The target is a DUF4326 domain-containing protein from Acinetobacter.

Target sequence: MSNVLVFLPQEFNCYSKIARKLTRITSFFSNFKLSCPHDPHSLLKQYFAQNTNCTDLIICEEWKNLEYTHVVIFDDGEVFSEEVSFFQKNKIPLRVIPIKITRVINIHHHPKFKNIKKSEEYEYIGRGSIWGNPYAMNGAEQESREEVINKFKYDFDKDILMKAKREDVYHLAGKRLGCFCKPHDCHGDIIAHFLNEWDDGL

Starting nanobody, numbered sequentially along the chain: EVQLQASGGGLVQAGGSLRLSCAASRSLSDFEFMGWYRQAPGKQRELVASINSDGDTYYPDSVKGRFAISRDNAENTVYLQMNSLKPEDTAVYYCNTVTNELEDFWGQGTQVTVSS

Predicted starting complex, target first:
């Protein structure tokens, strides 16, 4: 009886990639169970509902107590290093699927990025950048944070940003997006959410 | 080119208050970030308060609830109100700005000394 334990980063939200990878990994099983410590975007619930070969889904934070036979880790290189080491030490069948996770950060918590506009791992997205939100909370209209973010989202979704084409956004995939607004919501969350839903086809 | 003039430091008894000022040579609307750092002898410079162009403020846990940053756009000045001061707050305090183009500018330090 195969029981596949799946680890997902909180930010990962691409159903088509999960479904493709899980179906390929489980292609030789006639039936199998899925287990996970958490399923933050209900991706595994969706997979279970749409795939009759998956006979059960078990969500359990105490995953070490489960009788799993195989492990799949969707890994960005940052979140699951302890879990990877644990399964390797115990010689459990392990598949690590590399993924890109885009995250918005406050530059104050990451001084190595101060005064850098972009690099392989980082890009500034605040005012003055091509990704900046032109809508201001303290403008003449006194708009709320939600309102200015929603206006940015509209421009992003319609590919009418002032300084950037949305097709160029894919160069941001997997980067840290720098601003001075976190922990408050900002327009960078729109970009990160889009990229973390994006299926890169790999 | 940005010039920052910091003032308001001094000697104060523990539990006391001080208000620091940082006058900028340009409109505060040119800055994505305005903040106060401090550096005690033998320690690294650390951020103690910031305010961004949208008015979002940030404070580390060591000063949260005791320090308040504010700005006066008409006077191009940023303030740090420091209350309930402790001897551990003794340091040179620096104001800093980052422009919308990520240019980084520092004022000269002002000494704050808190006696027990």

All structures and binding outcomes here are computed predictions, with no affinity measurements behind them.

## Step 1: Positions 52 and 102

What happens with p.Asn52Gly in CDR2 and p.Leu102Val in CDR3?

Prediction: The pair is expected to hurt, so the starting design stays. Originally, Asn52 hydrogen-bonds to the backbone of target Phe180, and Leu102 rests against target Lys117 and Tyr124. The variant cannot be placed reliably, and either shortened side chain could be responsible.

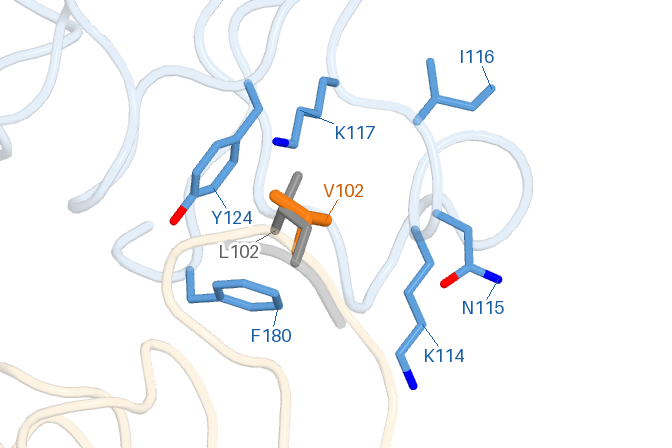
p.Leu102Val near target Lys117 and Tyr124, with the old side chain gray, the new one orange and target residues blue. Here and below, any dashes link polar atoms that lie close in one sampled model; the text follows the consensus of the predictions, so the two can differ.

## Step 2: Positions 33 and 100

How do p.Phe33Tyr in CDR1 and p.Asn100Asp in CDR3 fare together?

Prediction: The modelled interaction gets stronger, and both are carried forward. Tyr33 preserves the ring's packing against target His108 and Phe180. Asp100 stays against target Arg127 and adds a salt bridge to it, while binder Asp54 loses its own. The new charge pairing is plausible chemistry, but neither substitution can be credited separately.

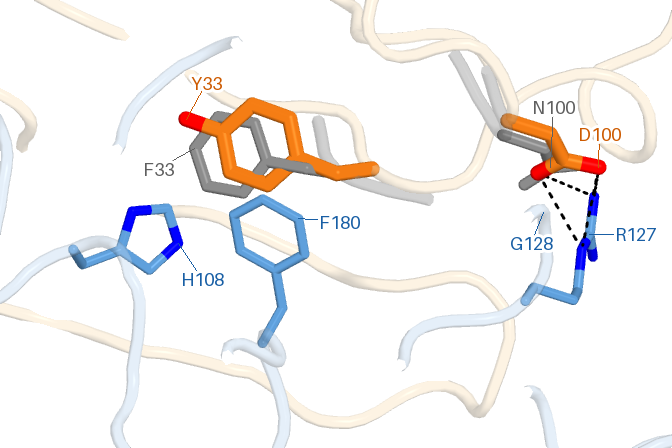
p.Phe33Tyr and p.Asn100Asp with target His108, Arg127 and Phe180.

## Step 3: Position 58

Does p.Tyr58Arg suit CDR2?

Prediction: This is a much poorer predicted binder and is dropped. Tyr58 lies against target His108 and His109, whereas the arginine variant has no dependable binding pose. A long, positively charged side chain may fit badly beside these histidines.

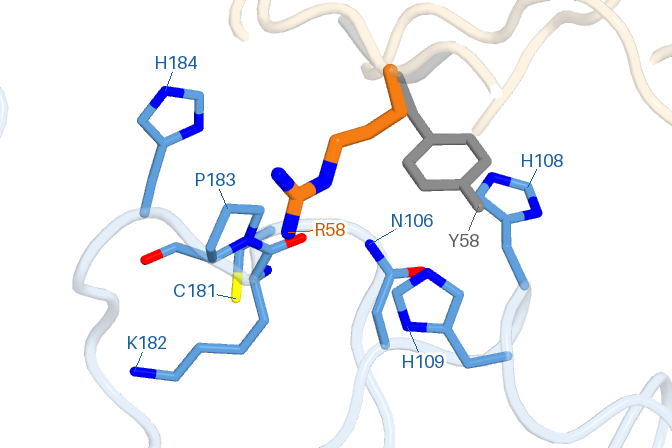
p.Tyr58Arg laid onto the earlier design's pose, near target His108 and His109.

## Step 4: Position 98

What does p.Val98Ile do in CDR3?

Prediction: It is expected to help and joins the best design so far. Val98 has no consistent target contact, but Ile98 reaches target Lys114. The extra carbon probably fills space along the lysine's hydrocarbon stem. Binder Leu102 also gains a backbone hydrogen bond to target Asn115.

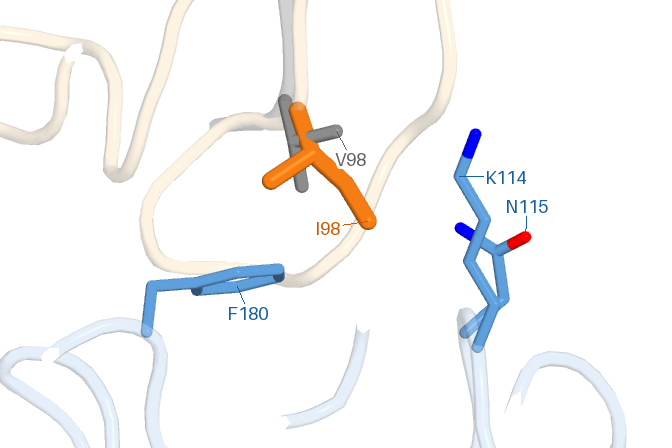
p.Val98Ile with target Lys114, Asn115 and Phe180.

## Step 5: Position 52

Can CDR2 accommodate p.Asn52Tyr?

Prediction: The modelled interaction gets much weaker, so Asn52 stays. Its small amide bonds to the backbone of target Phe180, and with tyrosine no reliable pose emerges. Together with the glycine variant, this suggests a need for that amide's particular reach and hydrogen bonding.

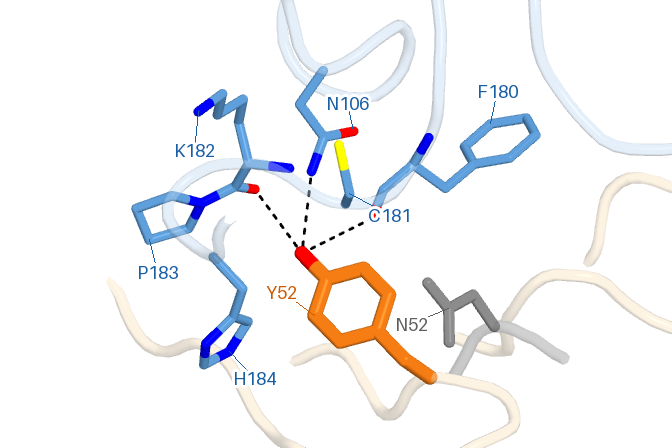
p.Asn52Tyr beside target Phe180 and Cys181.

## Step 6: Position 30

Does p.Asp30Ser in CDR1 matter?

Prediction: Expected binding is about the same, and Asp30 is retained. The aspartate has no lasting target contact, and serine only grazes target Arg127. Binder Ser53 loses its hydrogen bond and packing with that arginine at no evident net cost.

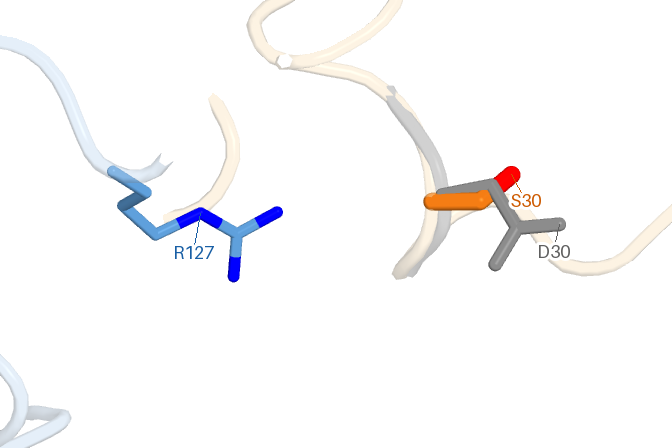
p.Asp30Ser near target Arg127.

## Step 7: Position 50

What follows from p.Ser50Asp in CDR2?

Prediction: It is expected to hurt and is set aside. Ser50 nestles against target His108 and hydrogen-bonds to it, while aspartate hardly meets it. Binder Glu32, Tyr33 and Leu102 also lose contacts. A larger, charged group may be hard to accommodate where the small hydroxyl fits.

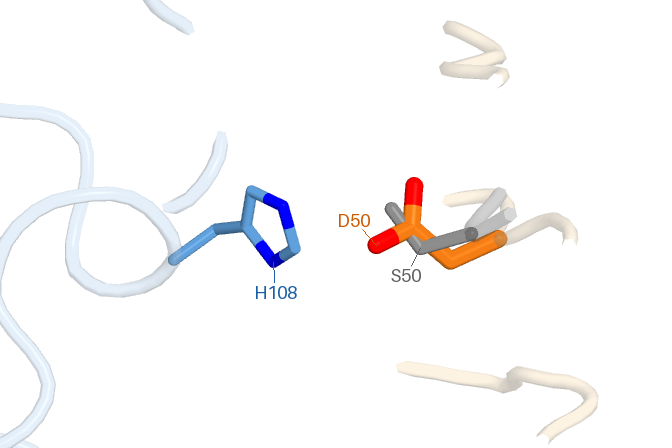
p.Ser50Asp beside target His108.

## Step 8: Positions 33 and 56

What about p.Tyr33Phe in CDR1 with p.Asp56Phe in CDR2?

Prediction: The result is a far poorer predicted binder, and neither is kept. Phenylalanine lacks both the hydroxyl that now lets Tyr33 bond to target Lys114 and the charge that pairs Asp56 with target Arg145. The variant has no trustworthy pose, and the two effects cannot be separated.

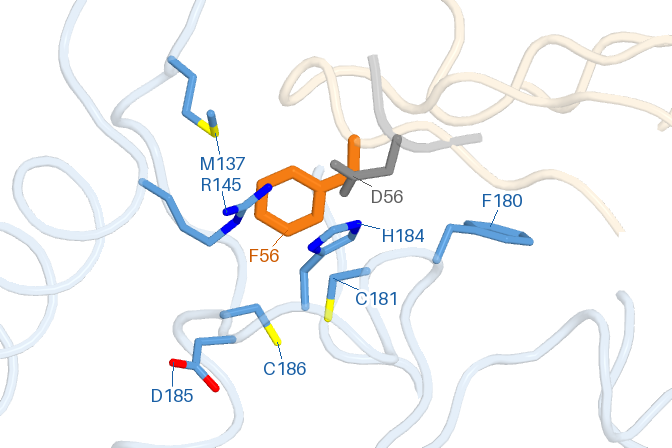
p.Asp56Phe near target Arg145 and His184.

## Step 9: Position 102

How does p.Leu102Val fare alone?

Prediction: The modelled interaction weakens, so Leu102 remains. Valine still touches target Asn115, Lys117 and Tyr124, but the backbone hydrogen bond to Asn115 disappears. Binder Glu32 also loses target Tyr124, and binder Tyr33 its bond to target Lys114. Leucine's shape may hold CDR3 in a way that supports these contacts.

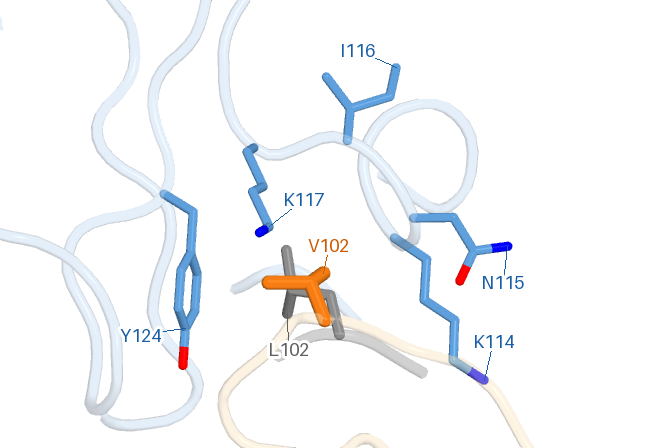
p.Leu102Val with target Asn115, Lys117 and Tyr124.

## Step 10: Position 58

What does p.Tyr58Thr do in CDR2?

Prediction: It gives a better predicted binder and becomes the best design so far. Where tyrosine leans on target His109, threonine sits against target His108 and hydrogen-bonds to target Asn106. Binder Asp56 gains a hydrogen bond to target His184, and binder Asp100 a backbone one to target Tyr124, although binder Ser53 lets go of target Arg127. A compact side chain bearing both hydroxyl and methyl groups seems to suit this spot.

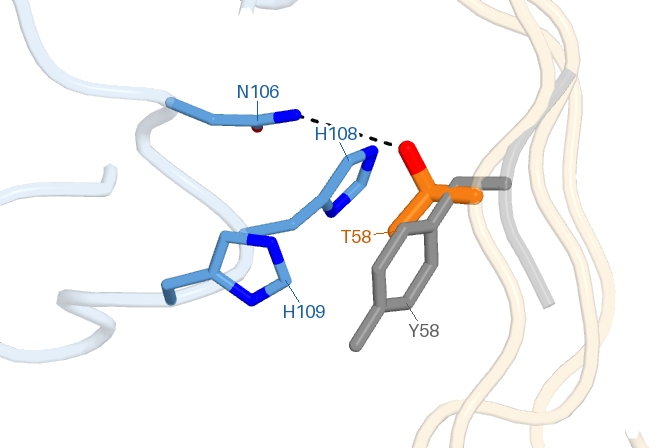
p.Tyr58Thr with target Asn106, His108 and His109.

## Step 11: Positions 54 and 102

How do p.Asp54Met in CDR2 and p.Leu102Ile in CDR3 combine?

Prediction: They are expected to hurt considerably and are discarded. Met54 keeps aspartate's contact with target Met137 and also reaches target Arg145. Ile102 loses target Lys117 and the backbone bond to target Asn115. In CDR2, Ser53, Asp56 and Thr58 lose hydrogen bonds to the target. Added packing apparently fails to compensate, though the blame cannot be divided.

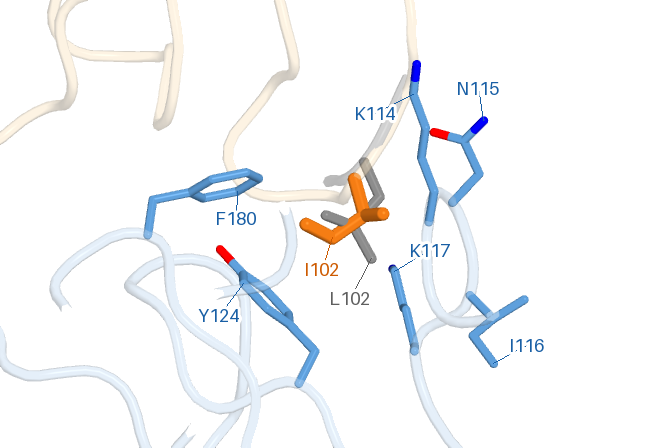
p.Leu102Ile with target Asn115, Lys117 and Tyr124.

## Step 12: Position 101

Does p.Glu101Asp in CDR3 make a difference?

Prediction: The modelled interaction is essentially unchanged, and Glu101 stays. Either acid merely brushes target Lys117, so length probably matters little. Binder Asp56 picks up a contact with target Cys181 without evident benefit.

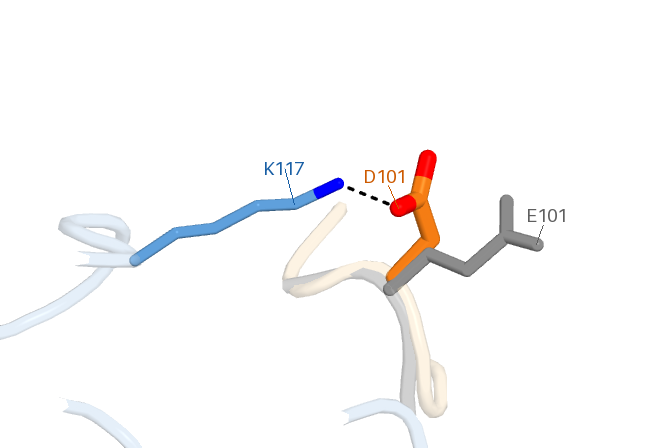
p.Glu101Asp near target Lys117.

## Step 13: Position 102

How does CDR3 respond to p.Leu102Tyr?

Prediction: Modelled binding becomes much weaker, and leucine is retained. Tyrosine still meets target Lys117 and Tyr124 and adds target Ile116, but loses the packing and backbone bond with target Asn115. Binder Asp100 loses its backbone bond to target Tyr124, and new contacts from binder Glu32, Ser53 and Asn96 do not compensate. Like valine and isoleucine, the ring may seat the loop less well than leucine does.

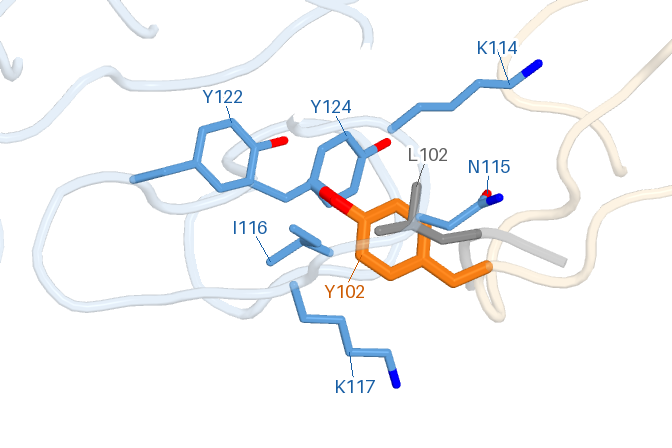
p.Leu102Tyr with target Asn115, Ile116, Lys117 and Tyr124.

## Step 14: Position 53

What is the effect of p.Ser53Met in CDR2?

Prediction: It is expected to hurt badly and is not adopted. Ser53 makes a backbone hydrogen bond to target Asn138, which methionine gives up while lying against target Arg127. Binder Glu32 loses target Tyr124, and binder Tyr33 its bond to target Lys114. The added bulk may nudge the binder out of position.

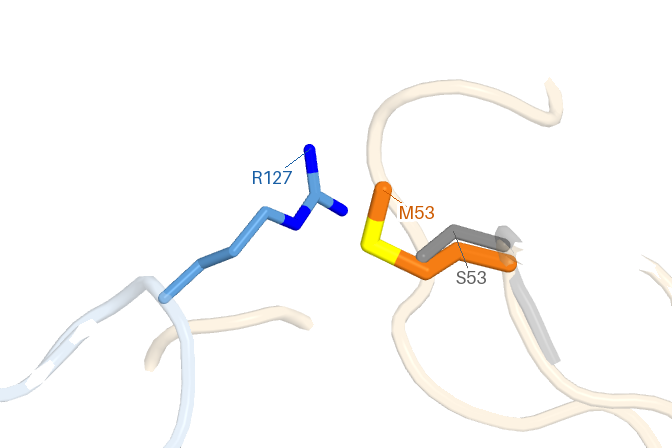
p.Ser53Met beside target Arg127.

## Step 15: Position 29

What does p.Ser29Phe do in CDR1?

Prediction: Expected binding holds level, so Ser29 stays. The backbone hydrogen bond to target Arg127 survives, and the ring adds contact with target Asn138. Binder Ser53 regains a bond to target Arg127, while binder Asp100 loses its bond to target Tyr124. These changes may cancel out.

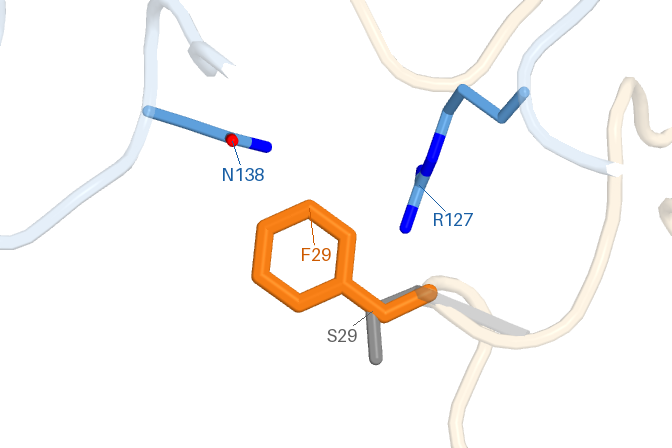
p.Ser29Phe with target Arg127 and Asn138.

## Step 16: Positions 29 and 101

What if p.Ser29Phe and p.Glu101Asp come together?

Prediction: The modelled interaction again shows little change, and neither is adopted. Phe29 keeps the backbone bond to target Arg127 and touches target Asn138, while Asp101, like glutamate, only skims target Lys117. Both positions appear to tolerate these swaps.

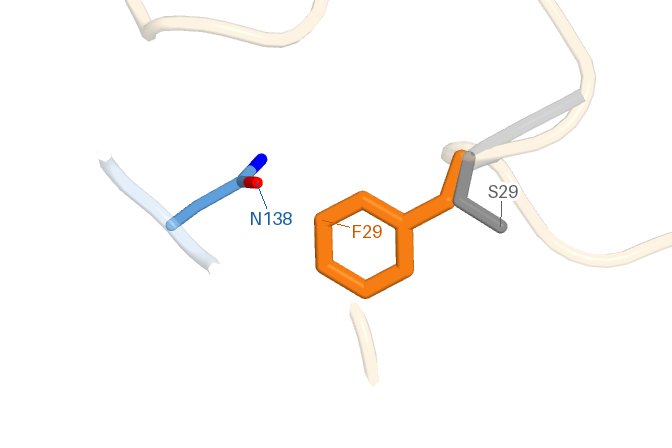
p.Ser29Phe near target Asn138.

## Step 17: Positions 58 and 104

How do p.Thr58Ser in CDR2 and p.Asp104Asn in CDR3 fare?

Prediction: This is a much poorer predicted binder, and both are rejected. Ser58 loses threonine's hold on target Asn106 and His108. Neutral Asn104 gives up the salt bridge to target Lys114 and the hydrogen bond to target Asn115. Binder Tyr33 and Tyr37 also release that lysine, and new salt bridges to target Arg127 and Arg145 do not make up the loss. The missing methyl, the missing charge or both could be responsible.

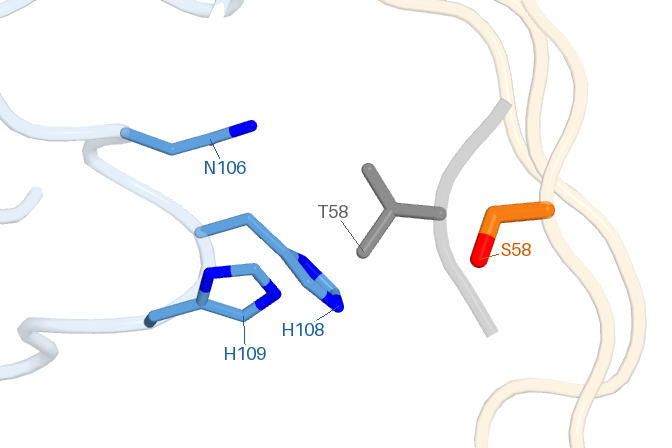
p.Thr58Ser with target Asn106, His108 and His109.

## What the predictions favor

The best design overall comes from step 10 and carries p.Phe33Tyr, p.Tyr58Thr, p.Val98Ile and p.Asn100Asp. It is a far better predicted binder than the starting nanobody, with moderate confidence in its modelled interface.

Final sequence: EVQLQASGGGLVQAGGSLRLSCAASRSLSDFEYMGWYRQAPGKQRELVASINSDGDTTYPDSVKGRFAISRDNAENTVYLQMNSLKPEDTAVYYCNTITDELEDFWGQGTQVTVSS

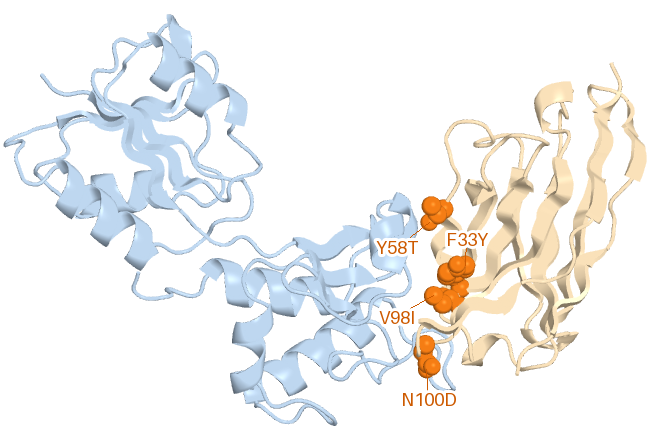
The whole final complex, with the target pale blue, the binder pale orange and the side chains that differ from the start as orange spheres.

The predictions favor surrounding target Lys114 with an acid at binder position 104, tyrosine hydroxyls at 33 and 37, and isoleucine at 98. Target His108 is cradled by binder Tyr33, framework Leu47 and the small hydroxyl-bearing Ser50 and Thr58, the last also bonding to target Asn106.

In CDR2, they favor Asn52 for the backbone of target Phe180, a small Ser53 beside target Asn138, and Asp56 facing target Arg145 and His184. Binder Glu32 and Asp100 engage target Tyr124 and Arg127, although the Asp100 salt bridge is absent from the final model. Leucine is the preferred shape at binder position 102, against target Asn115, Lys117 and Tyr124. The support for Tyr33, Asp56, Asp100 and Asp104 comes from paired substitutions, so their individual worth is less certain.

Binder positions 29, 30 and 101 tolerate the changes tried. The predictions argue against bulk at 52 and 53, aspartate at 50, arginine at 58, and extra packing that comes at the cost of the hydrogen bonds around target Lys114, Asn115 and Tyr124.